Side-chain swaps in an antibody Fv modelled against integration host factor subunit beta

The target was bacterial integration host factor subunit beta: MTRTKAYFVEKISEKTGLPRNQVKILIEEFLEEIKETLRNNDRVEIRGFGVFVNKLRKGKIGRNPKNKVEVRIPDRYQPTFKPSREFRKEIERRIKVQ

The starting Fv, with each chain numbered sequentially, was: VH: EVQLQQSGTVLARPGASVKMSCEASGYEVANYAIHWVKQRPGQGLEWIGAITRKYGLISYIQKFKGKAKLTAVTSTTSVYMELSSLTNEDSAVYYCTLPLLVTNKHYWGQGTLVTVSA VL: EIVLTQSPVTLSVTPGDSVSLSCRASRDVDNELHWFQQTSHESPRLLIKYASELGSGIPSRFSGSGSGTDFTLSINSVETEDFGMYFCQQTYGLHRTFGGGTKLEIK

Predicted starting complex, target first:
Amino acid sequence: MTRTKAYFVEKISEKTGLPRNQVKILIEEFLEEIKETLRNNDRVEIRGFGVFVNKLRKGKIGRNPKNKVEVRIPDRYQPTFKPSREFRKEIERRIKVQ
Amino acid sequence: EVQLQQSGTVLARPGASVKMSCEASGYEVANYAIHWVKQRPGQGLEWIGAITRKYGLISYIQKFKGKAKLTAVTSTTSVYMELSSLTNEDSAVYYCTLPLLVTNKHYWGQGTLVTVSA
Amino acid sequence: EIVLTQSPVTLSVTPGDSVSLSCRASRDVDNELHWFQQTSHESPRLLIKYASELGSGIPSRFSGSGSGTDFTLSINSVETEDFGMYFCQQTYGLHRTFGGGTKLEIK
Repeated sequence: MTRTKAYFVEKISEKTGLPRNQVKILIEEFLEEIKETLRNNDRVEIRGFGVFVNKLRKGKIGRNPKNKVEVRIPDRYQPTFKPSREFRKEIERRIKVQ
Repeated sequence: EVQLQQSGTVLARPGASVKMSCEASGYEVANYAIHWVKQRPGQGLEWIGAITRKYGLISYIQKFKGKAKLTAVTSTTSVYMELSSLTNEDSAVYYCTLPLLVTNKHYWGQGTLVTVSA
Repeated sequence: EIVLTQSPVTLSVTPGDSVSLSCRASRDVDNELHWFQQTSHESPRLLIKYASELGSGIPSRFSGSGSGTDFTLSINSVETEDFGMYFCQQTYGLHRTFGGGTKLEIK
């Protein structure tokens, strides 16, 4: 099942007693701060949860099939999330592959 | 199913204090805000405040600041409300409530009757 | 604090009638307006959440509408178990507030 931002806003509002509109603002601002950090090519570390960081993706050299000219796909940064070790181990224990 | 069990009827004199309890059962409700509501006989509902024991978040509407004190004990699923400096205006039924609108439900305790008389 | 004004204060009706109850907010509360029913000496129960969404186990003869400052609870063909008190509540503000209530009574 897919849980959306709206689901979490409502649930956190009920957990904290804060109005949904305020919870929504806090969540949106946190996500924007993560994006801004990655825009500056910095990393976000949240202990016990994981790291947000841009990962260098190696480029490739391909060939245009029409004219046989080499086409270079450049190196690029891609925003990624790397879960903490403890989080990964928790998921492995709770969710079994059939 | 969540159940909110409140403590029994209280008879008190003016100027005294009373402390009432709300115990949650059914699942991990201790991580959710518990709200308190006052209802005087034949009158409407008044929101008093809320407490989230896990985070220590407590709020009161202005009318009840200094009148009501919300507390919790982390080793139990109970929250408490203390009313101080009692007057006849404090005679009411007091409810604890748990809104879980994400699951389309809103739980209410059975109410605690407080009667203040000389 | 956001004040909710309910009208009428009392409605006297015969079973089978259809009625509308009003709740007016002192400022915009978006859809953060809920309706509760209290019959006899029981605790209130949720009827409508977020202006128009039925609570769990609530009959379809109940419906809600409105947004912003003007809200309506409608009961299509009142039944004998519907008599009692109706309260609106807003959850937009830092402090939740209730309306004064509307009493639905048998004529």

All structures and binding effects described here were computed, and none was measured.

1. Changing heavy-chain tyrosine 32 and alanine 33 to glutamate, with light-chain leucine 94 to isoleucine, gave a large predicted loss against the starting design, the first incumbent. Heavy-chain Tyr32 had rested on target Glu14 and Lys15, Ala33 had hydrogen-bonded to them backbone to backbone, and light-chain Leu94 had covered target Pro19. The variant could not be placed reliably, so repulsion from Glu14 was only a possible cause.

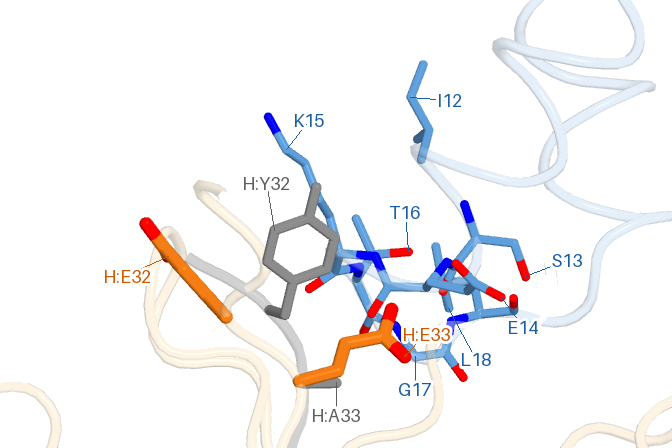
Heavy-chain tyrosine 32 and alanine 33 to glutamate, laid onto the earlier pose near target Glu14 and Lys15, with old side chains gray, new ones orange and target residues blue. Only one of the repeated predictions is pictured each time, with dashes for its possible hydrogen bonds; a bond that most other predictions lack is treated as absent in the text.

2. A large predicted loss also followed heavy-chain tyrosine 32 to glutamate, leucine 57 to asparagine and proline 99 to arginine. Leu57 had lain against target Thr16, while Pro99 had only grazed target Glu14. No dependable complex emerged, and no single swap could be blamed.

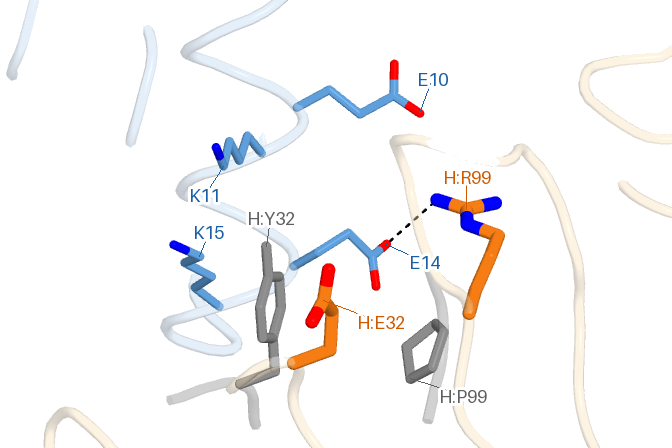
Heavy-chain tyrosine 32 to glutamate and proline 99 to arginine, near target Glu14 and Lys15.

3. Light-chain tyrosine 50 to glutamate produced a predicted loss. The tyrosine had hydrogen-bonded to target Glu10 and lain against both it and Arg20. Glutamate formed a salt bridge with Arg20 but put negative charge beside Glu10; that repulsion and the missing ring probably outweighed the new bridge.

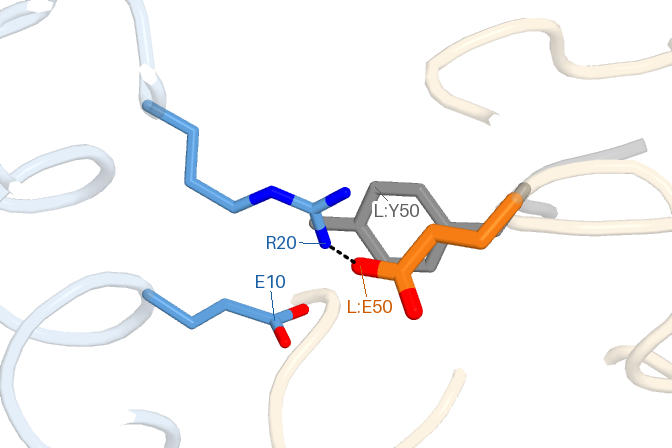
Light-chain tyrosine 50 to glutamate, with target Glu10 and Arg20.

4. Swapping light-chain leucine 94 to phenylalanine left predicted binding about the same. The ring kept the contact with target Pro19 and reached Gln22, but the extra surface apparently added little.

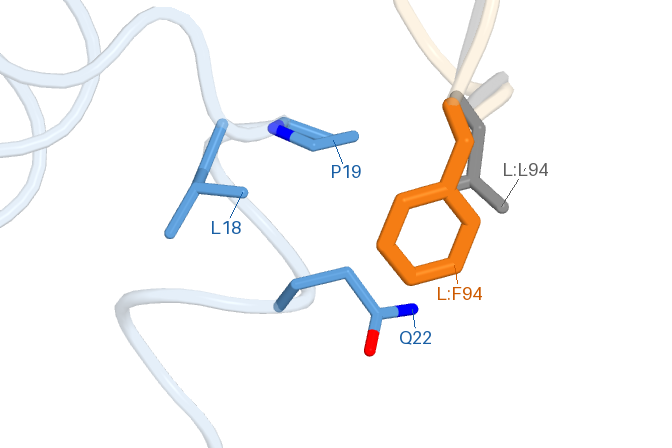
Light-chain leucine 94 to phenylalanine, with target Pro19 and Gln22.

5. Heavy-chain tyrosine 32 to tryptophan and leucine 101 to aspartate, combined with light-chain tyrosine 92 to isoleucine, brought a predicted loss. Tryptophan extended to target Lys11, but aspartate sat near the like charges of target Glu10 and Glu14, and isoleucine largely gave up the contact with target Asn21. Hydrogen bonds involving heavy-chain Ala33, Thr52 and Val102 also disappeared, leaving several plausible causes.

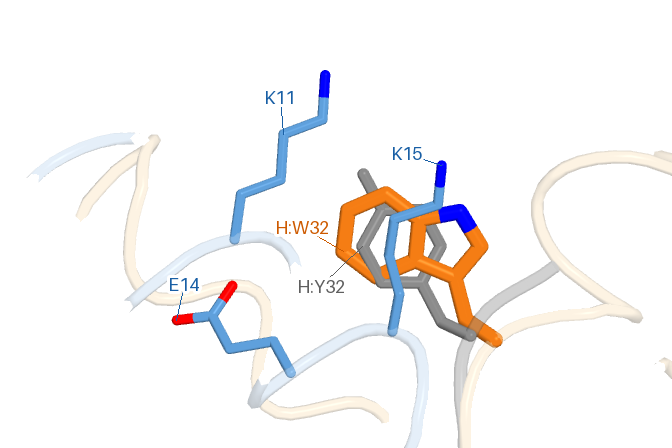
Heavy-chain tyrosine 32 to tryptophan, with target Lys11, Glu14 and Lys15.

6. The variant with heavy-chain alanine 33 and threonine 52 to leucine, plus light-chain tyrosine 50 to phenylalanine, showed a large predicted loss. It lacked the hydroxyls that had bonded to the target's Lys15 backbone and to Glu10, and it added bulk where the two backbones met. Without a trustworthy model, these effects could not be separated.

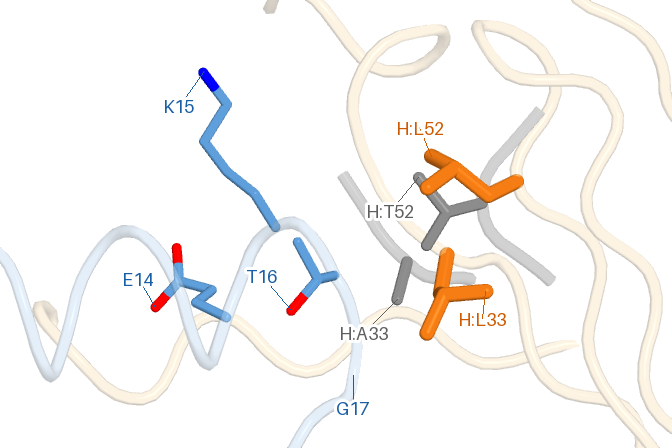
Heavy-chain alanine 33 and threonine 52 to leucine, along target Glu14 to Gly17.

7. Heavy-chain leucine 101 to histidine made no appreciable predicted difference. This position bonded to target Glu14 through its backbone, which histidine could also supply. Neighbouring heavy-chain Val102 lost its backbone bond to target Glu10 without evident cost.

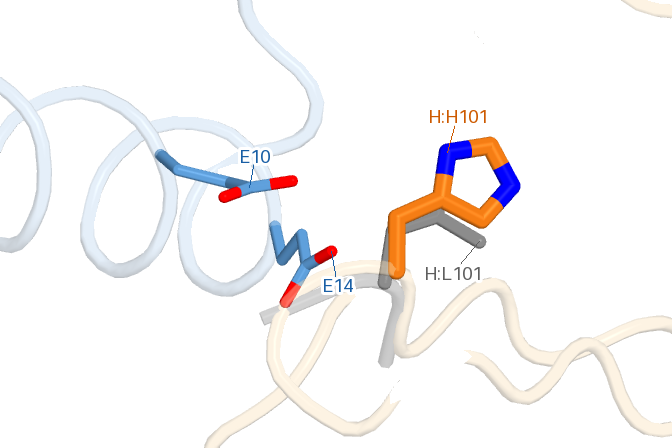
Heavy-chain leucine 101 to histidine, with target Glu10 and Glu14.

8. With light-chain leucine 94 to glutamine, predicted binding held level. The polar side chain scarcely reached target Pro19. Contacts also lapsed between heavy-chain Val102 and target Glu14, light-chain Asn31 and target Arg20, and light-chain Tyr92 and target Asn21. The sparser interface did not explain the neutral result.

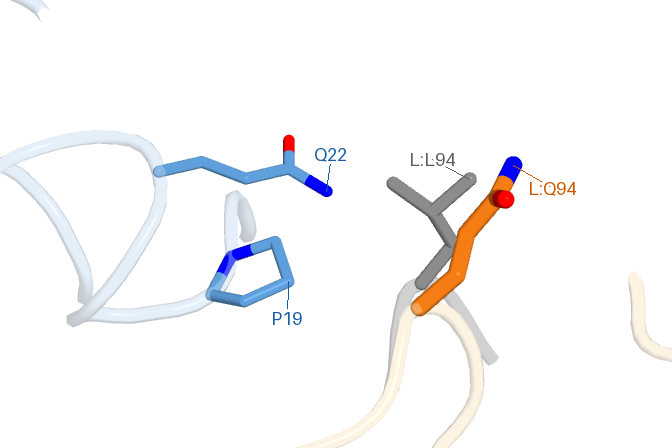
Light-chain leucine 94 to glutamine, with target Pro19 and Gln22.

9. Heavy-chain tyrosine 32 to tryptophan and alanine 33 to proline, with light-chain glutamate 32 to tyrosine, led to a predicted loss. Proline, which has no amide hydrogen, still touched target Glu14 and Lys15 but no longer bonded to their backbone. The light chain lost both the Glu32 salt bridge and the Asn31 hydrogen bond to target Arg20. New packing against target Lys11, Thr16 and Leu18 seemingly could not compensate.

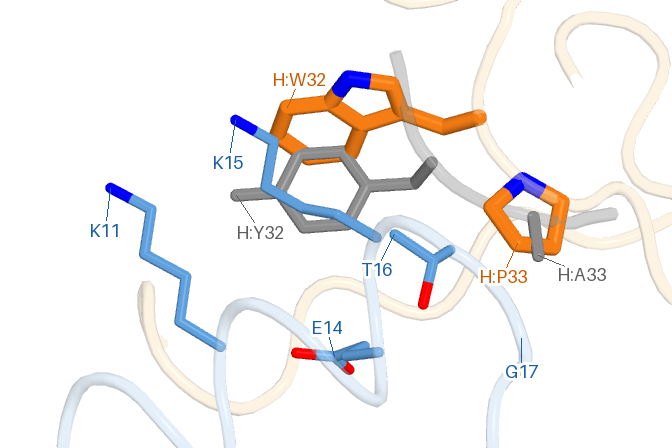
Heavy-chain tyrosine 32 to tryptophan and alanine 33 to proline, with target Glu14, Lys15 and Thr16.

10. Heavy-chain valine 102 to leucine yielded a predicted gain, and this variant became the incumbent. Valine had sat against Tyr7, Glu10 and Glu14 on a target helix. Leucine retained that packing and reached Lys11, keeping the backbone bond to Glu14 while losing the one to Glu10. The longer hydrophobic side chain probably covered the aromatic ring and the nonpolar stems of the charged residues more fully.

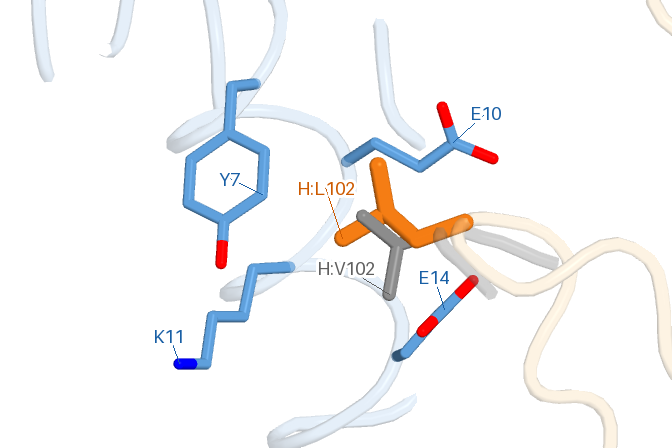
Heavy-chain valine 102 to leucine, with target Tyr7, Glu10, Lys11 and Glu14.

11. Against the new incumbent, heavy-chain leucine 101 to tyrosine was predicted to be neutral. As with histidine, the backbone bond to target Glu14 survived. Light-chain Leu94 picked up target Gln22, while heavy-chain Leu102 stopped packing against Glu14.

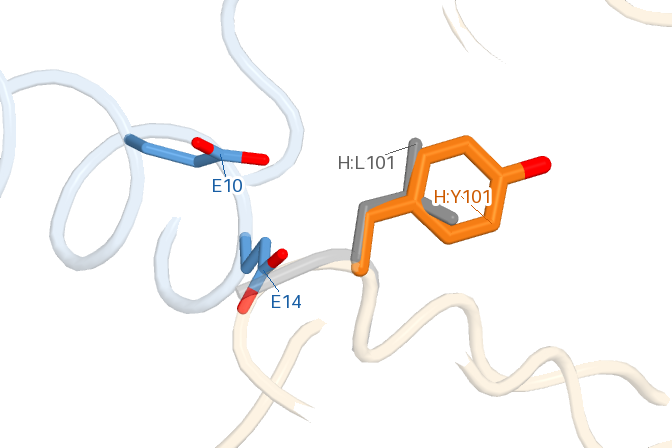
Heavy-chain leucine 101 to tyrosine, with target Glu10 and Glu14.

12. Combining heavy-chain threonine 52 to arginine with light-chain tyrosine 50 to tryptophan and tyrosine 92 to alanine caused a predicted loss. Arginine preserved the bond to the target's Lys15 backbone but brought positive charge near that lysine. Tryptophan covered target Glu10 and Arg20 without the tyrosine's hydrogen bond, and alanine fell short of target Asn21. Heavy-chain Ala33 also lost its backbone bond to target Glu14. Any of these could have contributed.

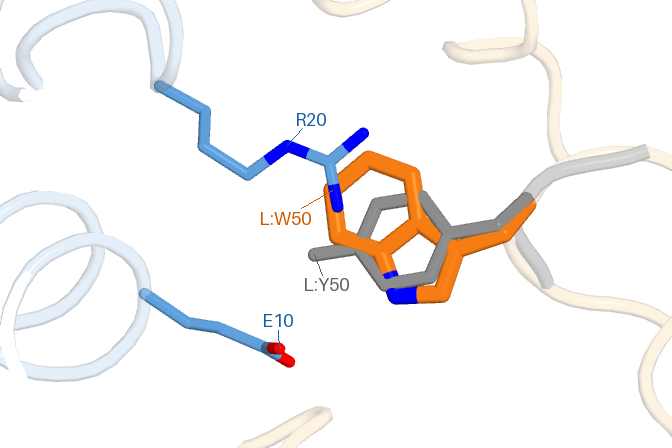
Light-chain tyrosine 50 to tryptophan, with target Glu10 and Arg20.

13. Light-chain arginine 96 to phenylalanine gave neither a predicted gain nor a loss. Arginine had only brushed target Gly17, whereas the ring settled against Pro19. As at light-chain position 94, an aromatic group beside this loop seemed to offer little.

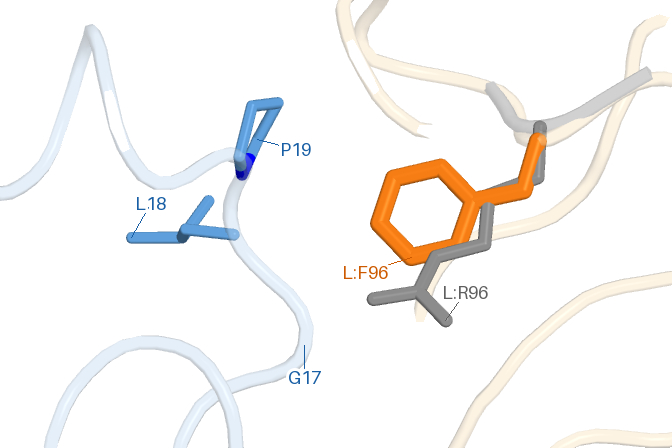
Light-chain arginine 96 to phenylalanine, with target Gly17, Leu18 and Pro19.

14. Heavy-chain threonine 52 to alanine and leucine 101 to tyrosine, with light-chain glycine 93 to glutamine, delivered a predicted gain, and all three swaps passed into the incumbent. Ala52 traded the bond to the target's Lys15 backbone for packing against Thr16. Tyr101 kept its backbone bond to target Glu14, and Gln93, like glycine, hardly met target Pro19. Elsewhere, light-chain Arg96 now bonded to the backbone of target Gly17 and light-chain Leu94 gained contact with Pro19, suggesting a closer fit to the loop. Since Tyr101 alone had been neutral, the gain probably required at least one of the other swaps.

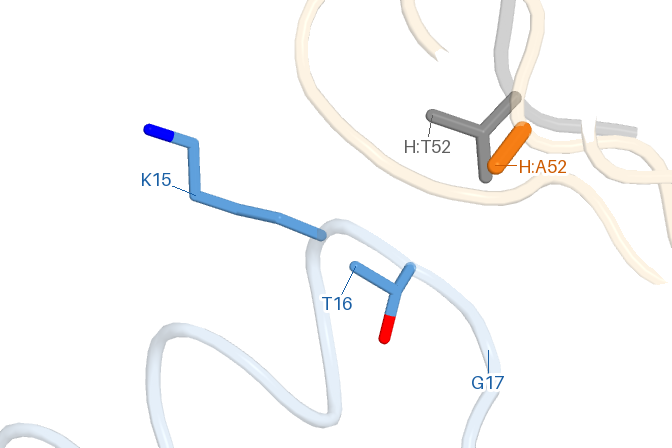
Heavy-chain threonine 52 to alanine, with target Lys15, Thr16 and Gly17.

15. On this incumbent, heavy-chain alanine 33 to leucine alone incurred a large predicted loss. Alanine had paired its backbone with that of target Glu14 and Lys15, but the variant had no credible bound arrangement. So close an approach probably left no room for leucine, consistent with the losses in every earlier variant that had replaced Ala33.

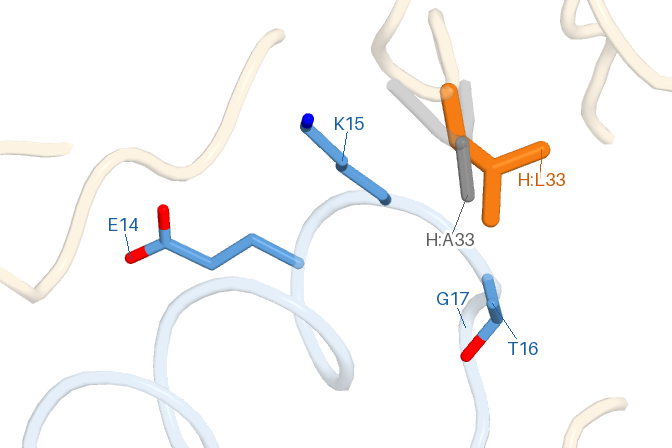
Heavy-chain alanine 33 to leucine, along target Glu14 to Gly17.

16. After heavy-chain asparagine 31 to glutamate, predicted binding was essentially unchanged. A marginal contact with target Lys15 became a salt bridge, whose benefit may have been offset by the cost of stripping water from the charges.

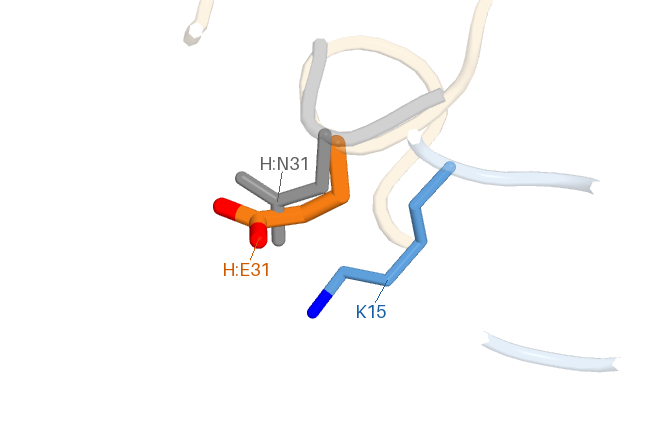
Heavy-chain asparagine 31 to glutamate, with target Lys15.

17. Light-chain tyrosine 92 to phenylalanine roughly matched the incumbent in predicted binding. Either ring lay against target Asn21, suggesting that the hydroxyl was dispensable.

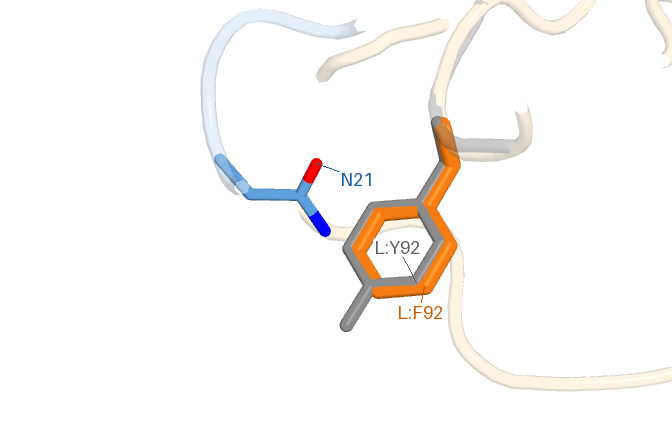
Light-chain tyrosine 92 to phenylalanine, with target Asn21.

18. Changing heavy-chain tyrosine 55, light-chain tyrosine 92 and light-chain arginine 96 all to phenylalanine had no clear predicted effect. Phe55 stayed against target Lys15 and Thr16, and Phe92 added a backbone bond to target Asn21. Phe96 exchanged the bond to target Gly17 for packing against Pro19. These differences were presumably small or cancelled out.

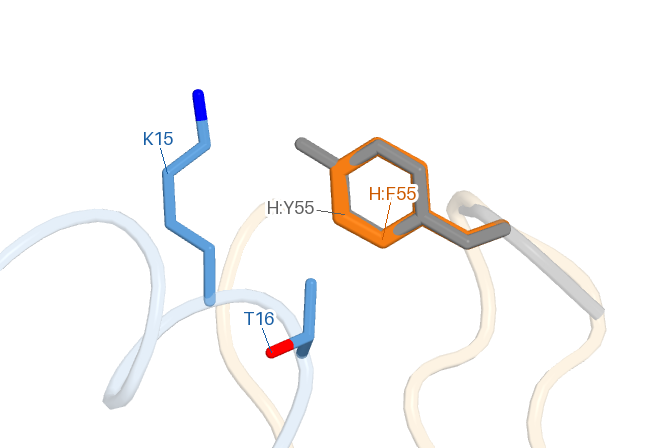
Heavy-chain tyrosine 55 to phenylalanine, with target Lys15 and Thr16.

The best design was variant 14, which carried heavy-chain Ala52, Tyr101 and Leu102 and light-chain Gln93. It showed a large predicted gain over the start, with moderate confidence in its modelled interface. Its sequence was: VH: EVQLQQSGTVLARPGASVKMSCEASGYEVANYAIHWVKQRPGQGLEWIGAIARKYGLISYIQKFKGKAKLTAVTSTTSVYMELSSLTNEDSAVYYCTLPLYLTNKHYWGQGTLVTVSA VL: EIVLTQSPVTLSVTPGDSVSLSCRASRDVDNELHWFQQTSHESPRLLIKYASELGSGIPSRFSGSGSGTDFTLSINSVETEDFGMYFCQQTYQLHRTFGGGTKLEIK

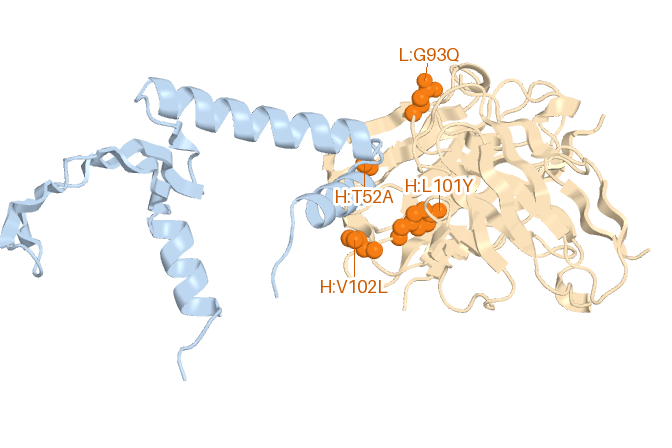
The whole final complex, with the target pale blue, the binder pale orange and side chains that differ from the start as orange spheres.

The predictions favored a binder that held the target from Tyr7 to Asn21 through close backbone contact and fitted packing. In the heavy chain, this meant a small alanine at 33 beside target Glu14 and Lys15, and leucine at 102 across the helix. Position 101 bonded through its backbone and accepted leucine, histidine or tyrosine. Heavy-chain Tyr32, Ala52, Tyr55 and Leu57 covered target Glu14 to Thr16, although none was tested alone.

In the light chain, the predictions favored Tyr50 against target Glu10 and Arg20, with Asn31 and Glu32 retained as polar partners for that arginine. Tyrosine and phenylalanine served equally at 92, and positions 94 and 96 were tolerant. The clearest things to avoid were bulk at heavy-chain 33 and an acid at light-chain 50. Like charges near target Glu14 or Lys15 were also suspect, though the evidence came only from combined swaps, and an added salt bridge or aromatic contact did not by itself ensure a predicted gain.